Engineer: Which surface of the target, the bacterial transcriptional regulator PadR, does this 71-residue minibinder cover?

Target: MSLRSQLLKGILEGCILAIISRNAVYGYELSVKLQEYGLTVSEGSIYPILLRLQKEKLIRGEMKKSPSGPNRKYYFLTEEGAQALEDFQKNWEEIKPPVDSLLRKETDHAQERNDQVE

Starting binder: SFKSYGYSIEELEQMLADIEKQVAAKHRSFFEVLKGLVLDDLKEARENGDEDAYENAVEILYFLQDIVKAQ

Co-folded model of the target and the binder:
């Protein structure tokens, strides 16, 4: 497993909840949305995640008519899913800035300023 | 018999076989993963009448059909 895939594995559920929160989607639409955001993983990973989110009651499926195709299972957030998304957003806002700070180019580092607190 | 979608399990097995003939080489790796999930779900549906497994198999097959159409 690549480093990119390992990093995505930790955040992908939150990203999927966020996509679903904006519009109900079925599986292929979700894969297209992930690709549009540059969050593409193996499509083989999408359905195991959807199954787990349904088992955890964070999303639910609902059969809906398509204008020109078969009925599809569209995914919606549950109340528990909306709470999980909110929690993920809060955690991300706490984690991202310090990670960004550590990973910035050396000229962006504030380490000497921090070390000179007297 | 299963109440949703209207397919027999044999029809779903045929859909999977038809998809396999059409899947491009670039999709082969994830196709094999999803094929395994479909076969497991169809086994649960056949042996235990598991409606949720049946529905899940159909949704994976629809996803694979969408992938093939977009090739």
């Amino acid at each position: 497993m690549s480093l990119r895939s390992q990093l995505l594995k930790g955040i992908l559920e939150g990203c999927i909840l966020a996509i679903i929160s904006r519009n109900a989607v079925y599986g292929y639409e979700l894969s297209v949305k992930l690709q549009e955001y540059g969050l593409t993983v193996s499509e083989g990973s999408i359905y195991p995640i959807l199954l787990r989110l349904q088992k955890e009651k964070l999303i639910r499926g609902e059969m809906k008519k398509s204008p020109s195709g078969p009925n599809r299972k569209y995914y919606f957030l549950t109340e528990e899913g909306a709470q999980a998304l909110e929690d993920f957003q809060k955690n991300w806002e706490e984690i991202k800035p310090p990670v960004d700070s550590l990973l910035r180019k050396e000229t962006d580092h504030a380490q000497e300023r921090n070390d000179q607190v007297e | 018999s299963f109440k949703s979608y209207g397919y027999s399990i044999e029809e779903l097995e045929q859909m999977l076989a038809d998809i396999e003939k059409q899947v491009a080489a670039k999709h082969r790796s994830f196709f094999e993963v999803l094929k395994g999930l479909v076969l497991d779900d169809l086994k649960e549906a056949r042996e235990n009448g598991d409606e949720d497994a049946y529905e899940n198999a159909v949704e994976i097959l629809y996803f694979l059909q969408d992938i093939v159409k977009a090739q």

Analyst: It covers PadR's helical patches around Tyr28 and Tyr47, the loop holding Glu43, Gly44 and Ser45, and the stretch from Pro70 to Lys73, mostly with its second and third helices. All structures and binding outcomes here are computed predictions, not measurements.

Engineer: Does the variant with N56E and F63I hold on to PadR more tightly?

Analyst: Seemingly not; its predicted grip loosens drastically. In the binder's third helix, Asn56 rests on target Leu51, while Phe63 nestles among target Gly27, Tyr28, Ser31, Glu43 and Tyr47. With both swapped, no reliable binding arrangement emerges. Losing the ring is a plausible cause, though neither swap is isolated.

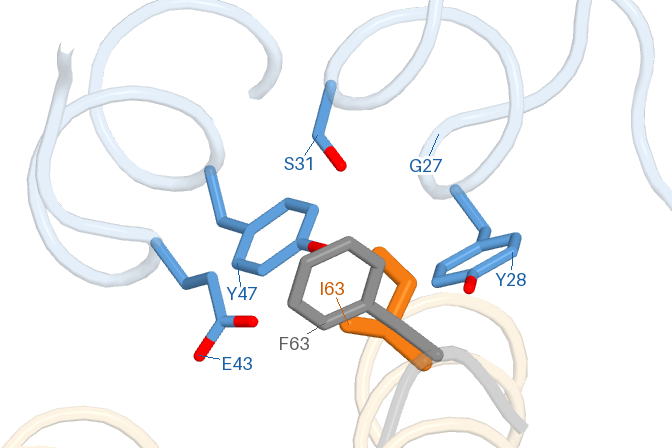
F63I beside target Tyr28 and Tyr47, with the old side chain gray, the new one orange and target residues blue. Each close-up shows one of several predicted models, with close polar atoms joined by dashes; a bond that most other predictions lack is treated as absent in the text.

Engineer: Say whether L34N hurts or helps binding.

Analyst: It helps, by prediction, and this variant becomes the working design. In the second helix, Leu34 lies against target Gly44, whereas Asn34 hydrogen-bonds to target Ser45. A small amide may suit this polar loop better, even though binder Phe30 and Phe63 lose touch with target Glu43.

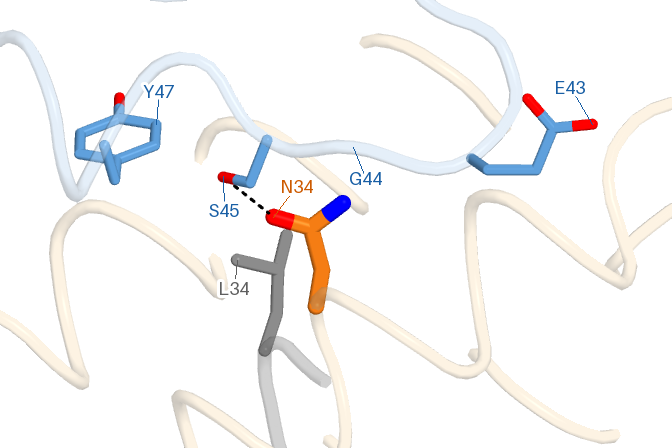
L34N beside target Gly44 and Ser45.

Engineer: Which direction does affinity move with I60F?

Analyst: Downward, in the prediction. Either side chain at this third-helix position meets target Tyr47, but binder Val33 loses target Gly44. The bulkier ring may nudge the neighboring helix out of place.

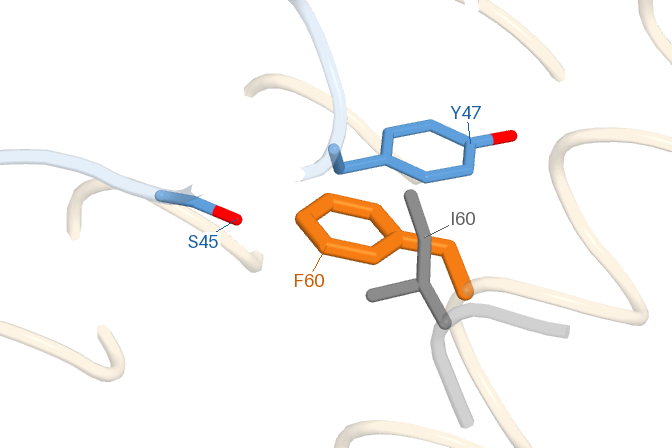
I60F near target Ser45 and Tyr47.

Engineer: Does binding rise after D52E?

Analyst: Yes, predicted binding rises, and the swap joins L34N in the working design. Asp52, in the third helix, has no lasting partner, while Glu52 reaches target Leu51. The charge is unchanged, so the extra length probably matters.

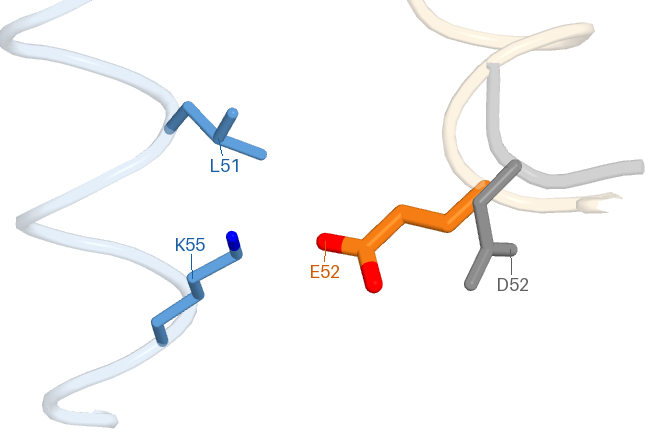
D52E near target Leu51 and Lys55.

Engineer: Tell me what E55K does to affinity.

Analyst: It lowers predicted affinity sharply. Binder Glu55, in the third helix, only grazes target Lys73, yet with lysine there the binder finds no convincing placement. Repulsion between the positive charges is a likely reason.

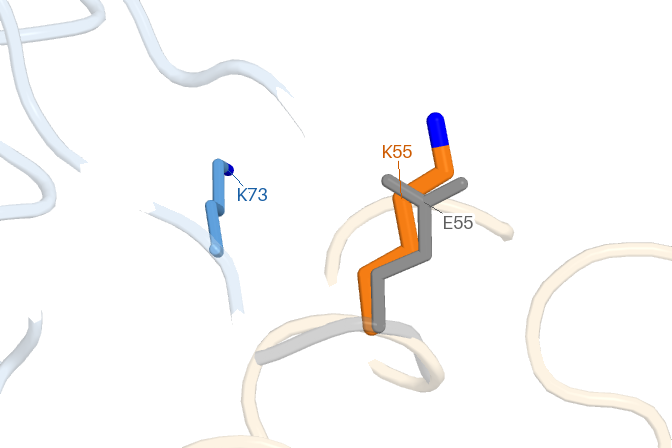
E55K beside target Lys73.

Engineer: Can E52M be regarded as beneficial for engaging PadR?

Analyst: No, it is predicted to make little difference, so Glu52 stays. Methionine trades target Leu51 for target Gln54 and Lys55, while binder Asp50 and Glu55 gain salt bridges to target Lys55 and Lys73, respectively. Position 52 apparently does not need a negative charge.

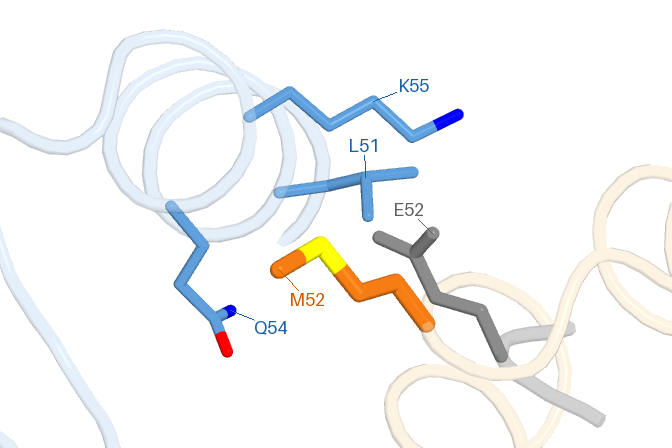
E52M near target Leu51, Gln54 and Lys55.

Engineer: Does the variant with K3G and A25P hold on more tightly?

Analyst: Seemingly not; its modelled grip loosens. Neither binder position has a lasting contact with PadR before or after, so the contacts do not explain the drop. Proline may strain the second helix at position 25, or glycine may loosen the loop at position 3.

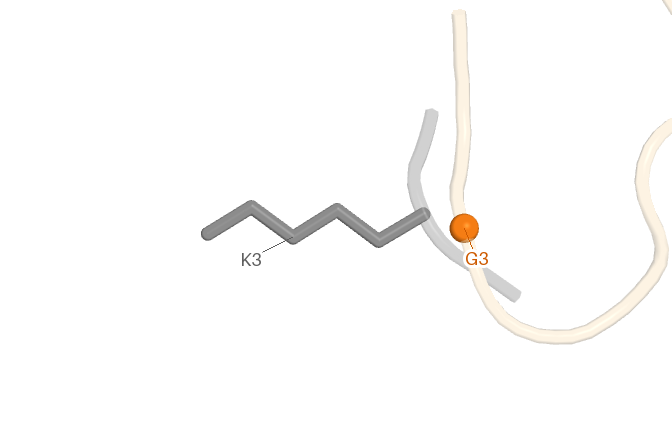
K3G, with no target residue close enough to be drawn.

Engineer: Does V33I hurt or help?

Analyst: It hurts predicted binding. Val33, in the second helix, sits against target Gly44. Isoleucine also reaches target Glu43, but binder Glu52 slips off target Leu51. Added bulk against the loop may disturb the fit elsewhere.

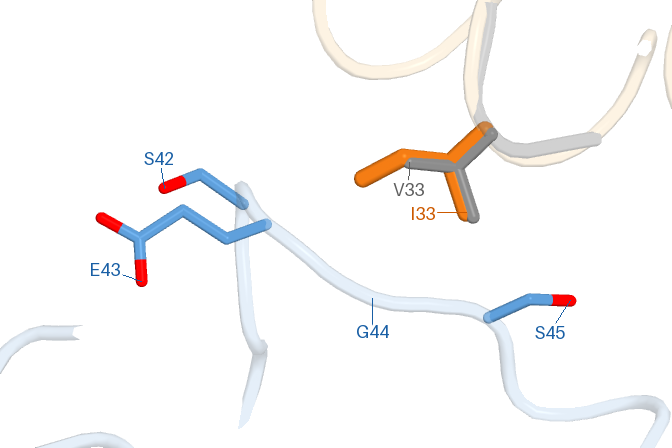
V33I beside target Glu43 and Gly44.

Engineer: Which way does affinity move with L37I?

Analyst: Downward, as computed. Both side chains touch target Pro48 from the second helix, but binder Glu52 loses target Leu51 and binder Phe63 loses target Gly27. Branching closer to the backbone may change how the helix settles.

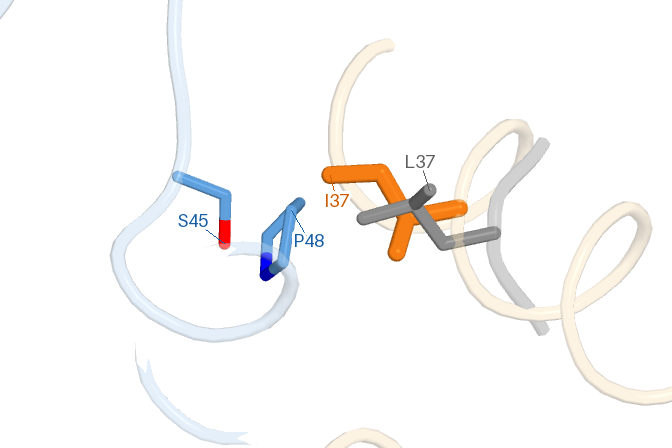
L37I near target Ser45 and Pro48.

Engineer: Determine whether binding rises after I67R.

Analyst: No, predicted binding falls steeply. Ile67, late in the third helix, leans on target Tyr28, which arginine hardly reaches. Gains elsewhere, including a salt bridge from binder Glu55 to target Lys73, do not compensate. A compact hydrophobic group seems better suited to that ring.

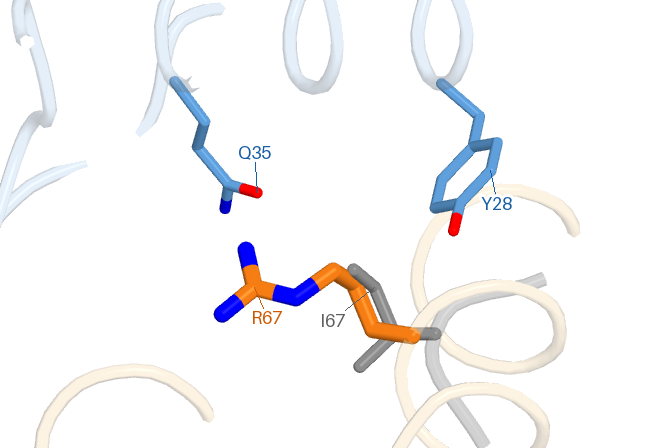
I67R near target Tyr28 and Gln35.

Engineer: What does N34Q with Y62E do to affinity?

Analyst: The pair lowers expected affinity greatly, leaving no dependable arrangement. The swaps replace Asn34, which bonds to target Ser45, and the third helix's Tyr62, which lies across target Pro70 and Arg72. The longer amide, the missing ring or both could be responsible.

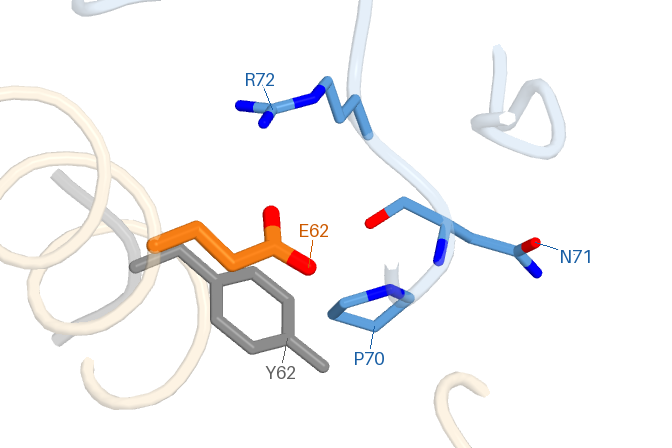
Y62E near target Pro70, Asn71 and Arg72.

Engineer: Can E59D be counted as beneficial?

Analyst: No, it is predicted to be highly detrimental. Glu59, in the third helix, lies along target Lys73 and hydrogen-bonds to its backbone. Aspartate bonds to target Tyr47 and Tyr75 instead, and binder Phe63 loses target Ser31. The shorter side chain probably cannot reach that backbone, so keeping the charge is not enough.

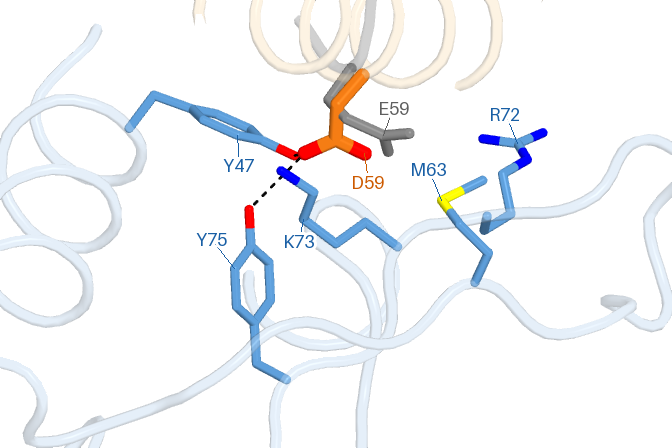
E59D among target Tyr47, Lys73 and Tyr75.

Engineer: Does the D66W variant hold on more tightly?

Analyst: Seemingly not; its predicted grip weakens. Asp66, in the third helix, touches target Tyr28 and forms a salt bridge with target Arg72. Tryptophan keeps only the Tyr28 contact, the binder shifts, and its Ile67 comes off that ring. Lost charge and added bulk may both contribute.

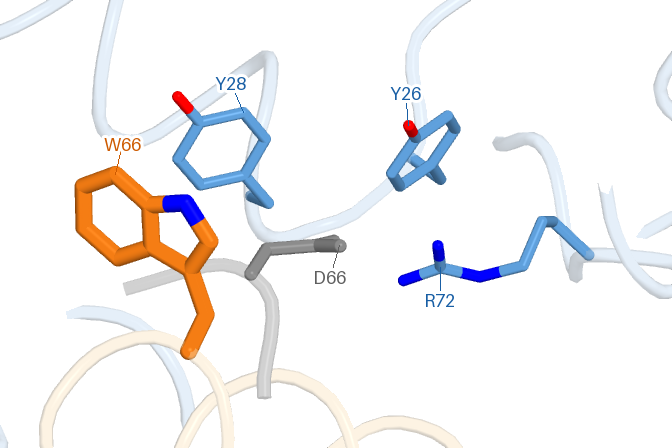
D66W near target Tyr28 and Arg72.

Engineer: Say whether F30Q with D41L hurts or helps.

Analyst: The pair helps predicted binding, and both second-helix swaps enter the working design. Phe30 only brushes target Val41 and Gly44, whereas Gln30 hydrogen-bonds to the Gly44 backbone and rests against target Ser45. Leu41 skims target Leu51, where Asp41 has no stable contact. Binder Ser29 also gains a bond to the backbone of target Glu43, though binder Glu52 leaves Leu51. Polar pairing with the loop may explain the gain, but neither swap can be credited alone.

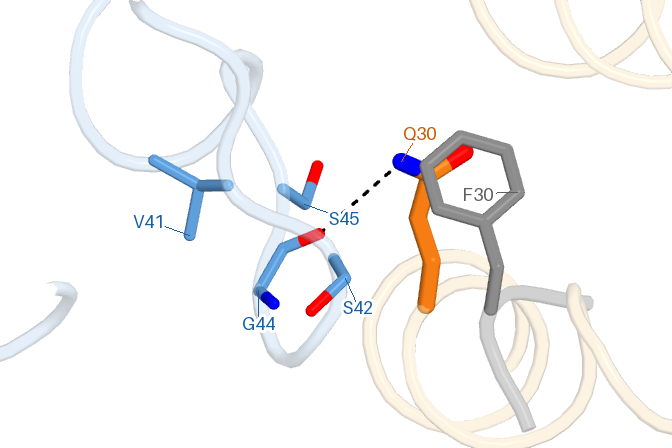
F30Q beside target Val41, Gly44 and Ser45.

Engineer: Where does affinity go with Y62H and D66L?

Analyst: A long way down, as modelled. His62 keeps target Pro70 and Leu66 keeps target Tyr28, but both positions lose target Arg72, salt bridge included. Binder Asn34 also loses its bond to target Ser45. Releasing the arginine plausibly accounts for part of the drop.

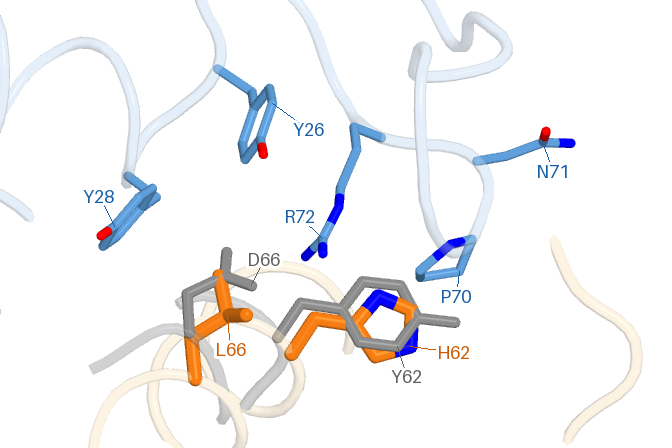
Y62H and D66L near target Tyr28, Pro70 and Arg72.

Engineer: Does binding rise after E47D and A70R?

Analyst: No, it falls, by prediction. Binder position 47, in the second helix, has no settled contact either way. In the third helix, Ala70 grazes target Tyr28, while Arg70 forms a salt bridge with target Glu43. Binder Ser29 loses its bond to that residue's backbone, and binder Gln30 and Val33 leave target Ser45, so the bridge may come at the expense of the fit along the loop.

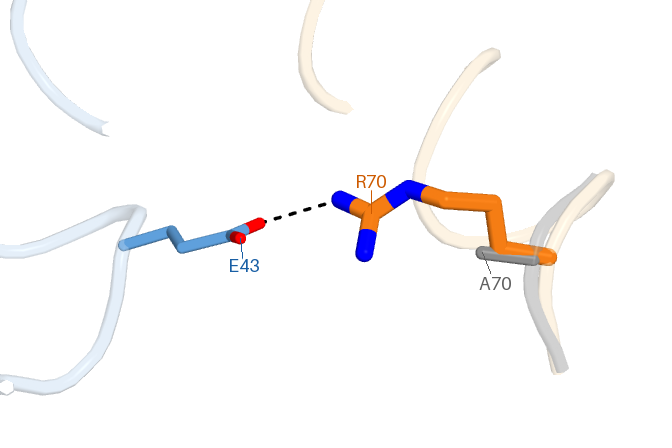
A70R beside target Glu43, with the old binder laid onto the new pose.

Engineer: Tell me what N34H and L37H do to affinity.

Analyst: They lower computed affinity heavily. His34 lies against target Tyr47 instead of bonding to target Ser45. His37 keeps target Pro48 and Leu51 but gives up leucine's contact with Tyr47. Binder Ser29 and Gln30 lose loop contacts too, suggesting that one or both rings fit poorly here.

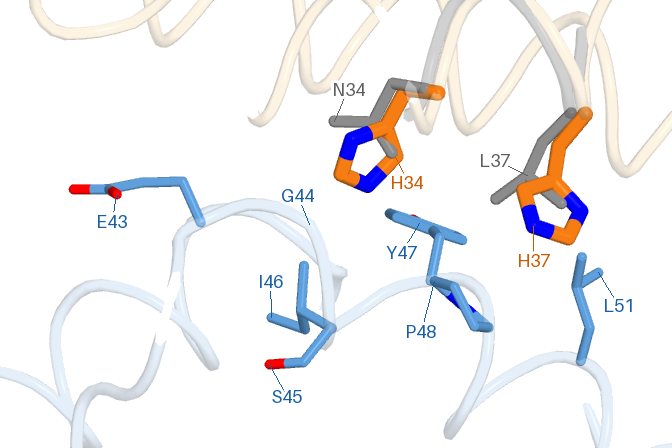
N34H and L37H near target Ser45, Tyr47, Pro48 and Leu51.

Engineer: Which design comes out best overall?

Analyst: The one carrying F30Q, L34N, D41L and D52E. Its predicted binding is far better than the start's, and its interface is modelled with confidence.

Its sequence: SFKSYGYSIEELEQMLADIEKQVAAKHRSQFEVNKGLVLDLLKEARENGDEEAYENAVEILYFLQDIVKAQ

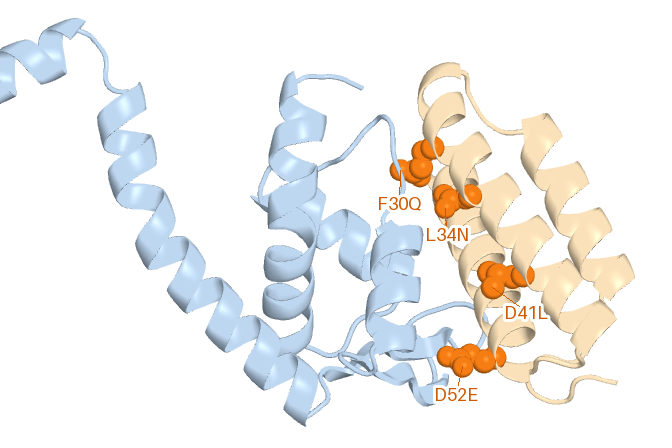
The whole final complex, with the target pale blue, the binder pale orange and side chains that differ from the start as orange spheres.

Engineer: What does this target want from a binder?

Analyst: Along the binder's second helix, the predictions favor hydrogen-bonding side chains facing PadR's Glu43 to Ser45 loop, namely Ser29, Gln30 and Asn34, with a compact Val33 and with Leu37 against target Pro48. Along the third, they favor Ile60, Phe63 and Ile67 over target Tyr47 and Tyr28, and Tyr62 across target Pro70. Acidic Glu55, Glu59 and Asp66 complement target Lys73 and Arg72, while binder position 52 accepts glutamate or methionine.

They disfavor positive charge at binder positions 55 and 67, shortening Glu59, extra bulk at 33, 60 or 66, and isoleucine at 37. Replacing Tyr62 or Phe63 also looks risky, although that evidence comes only from paired swaps.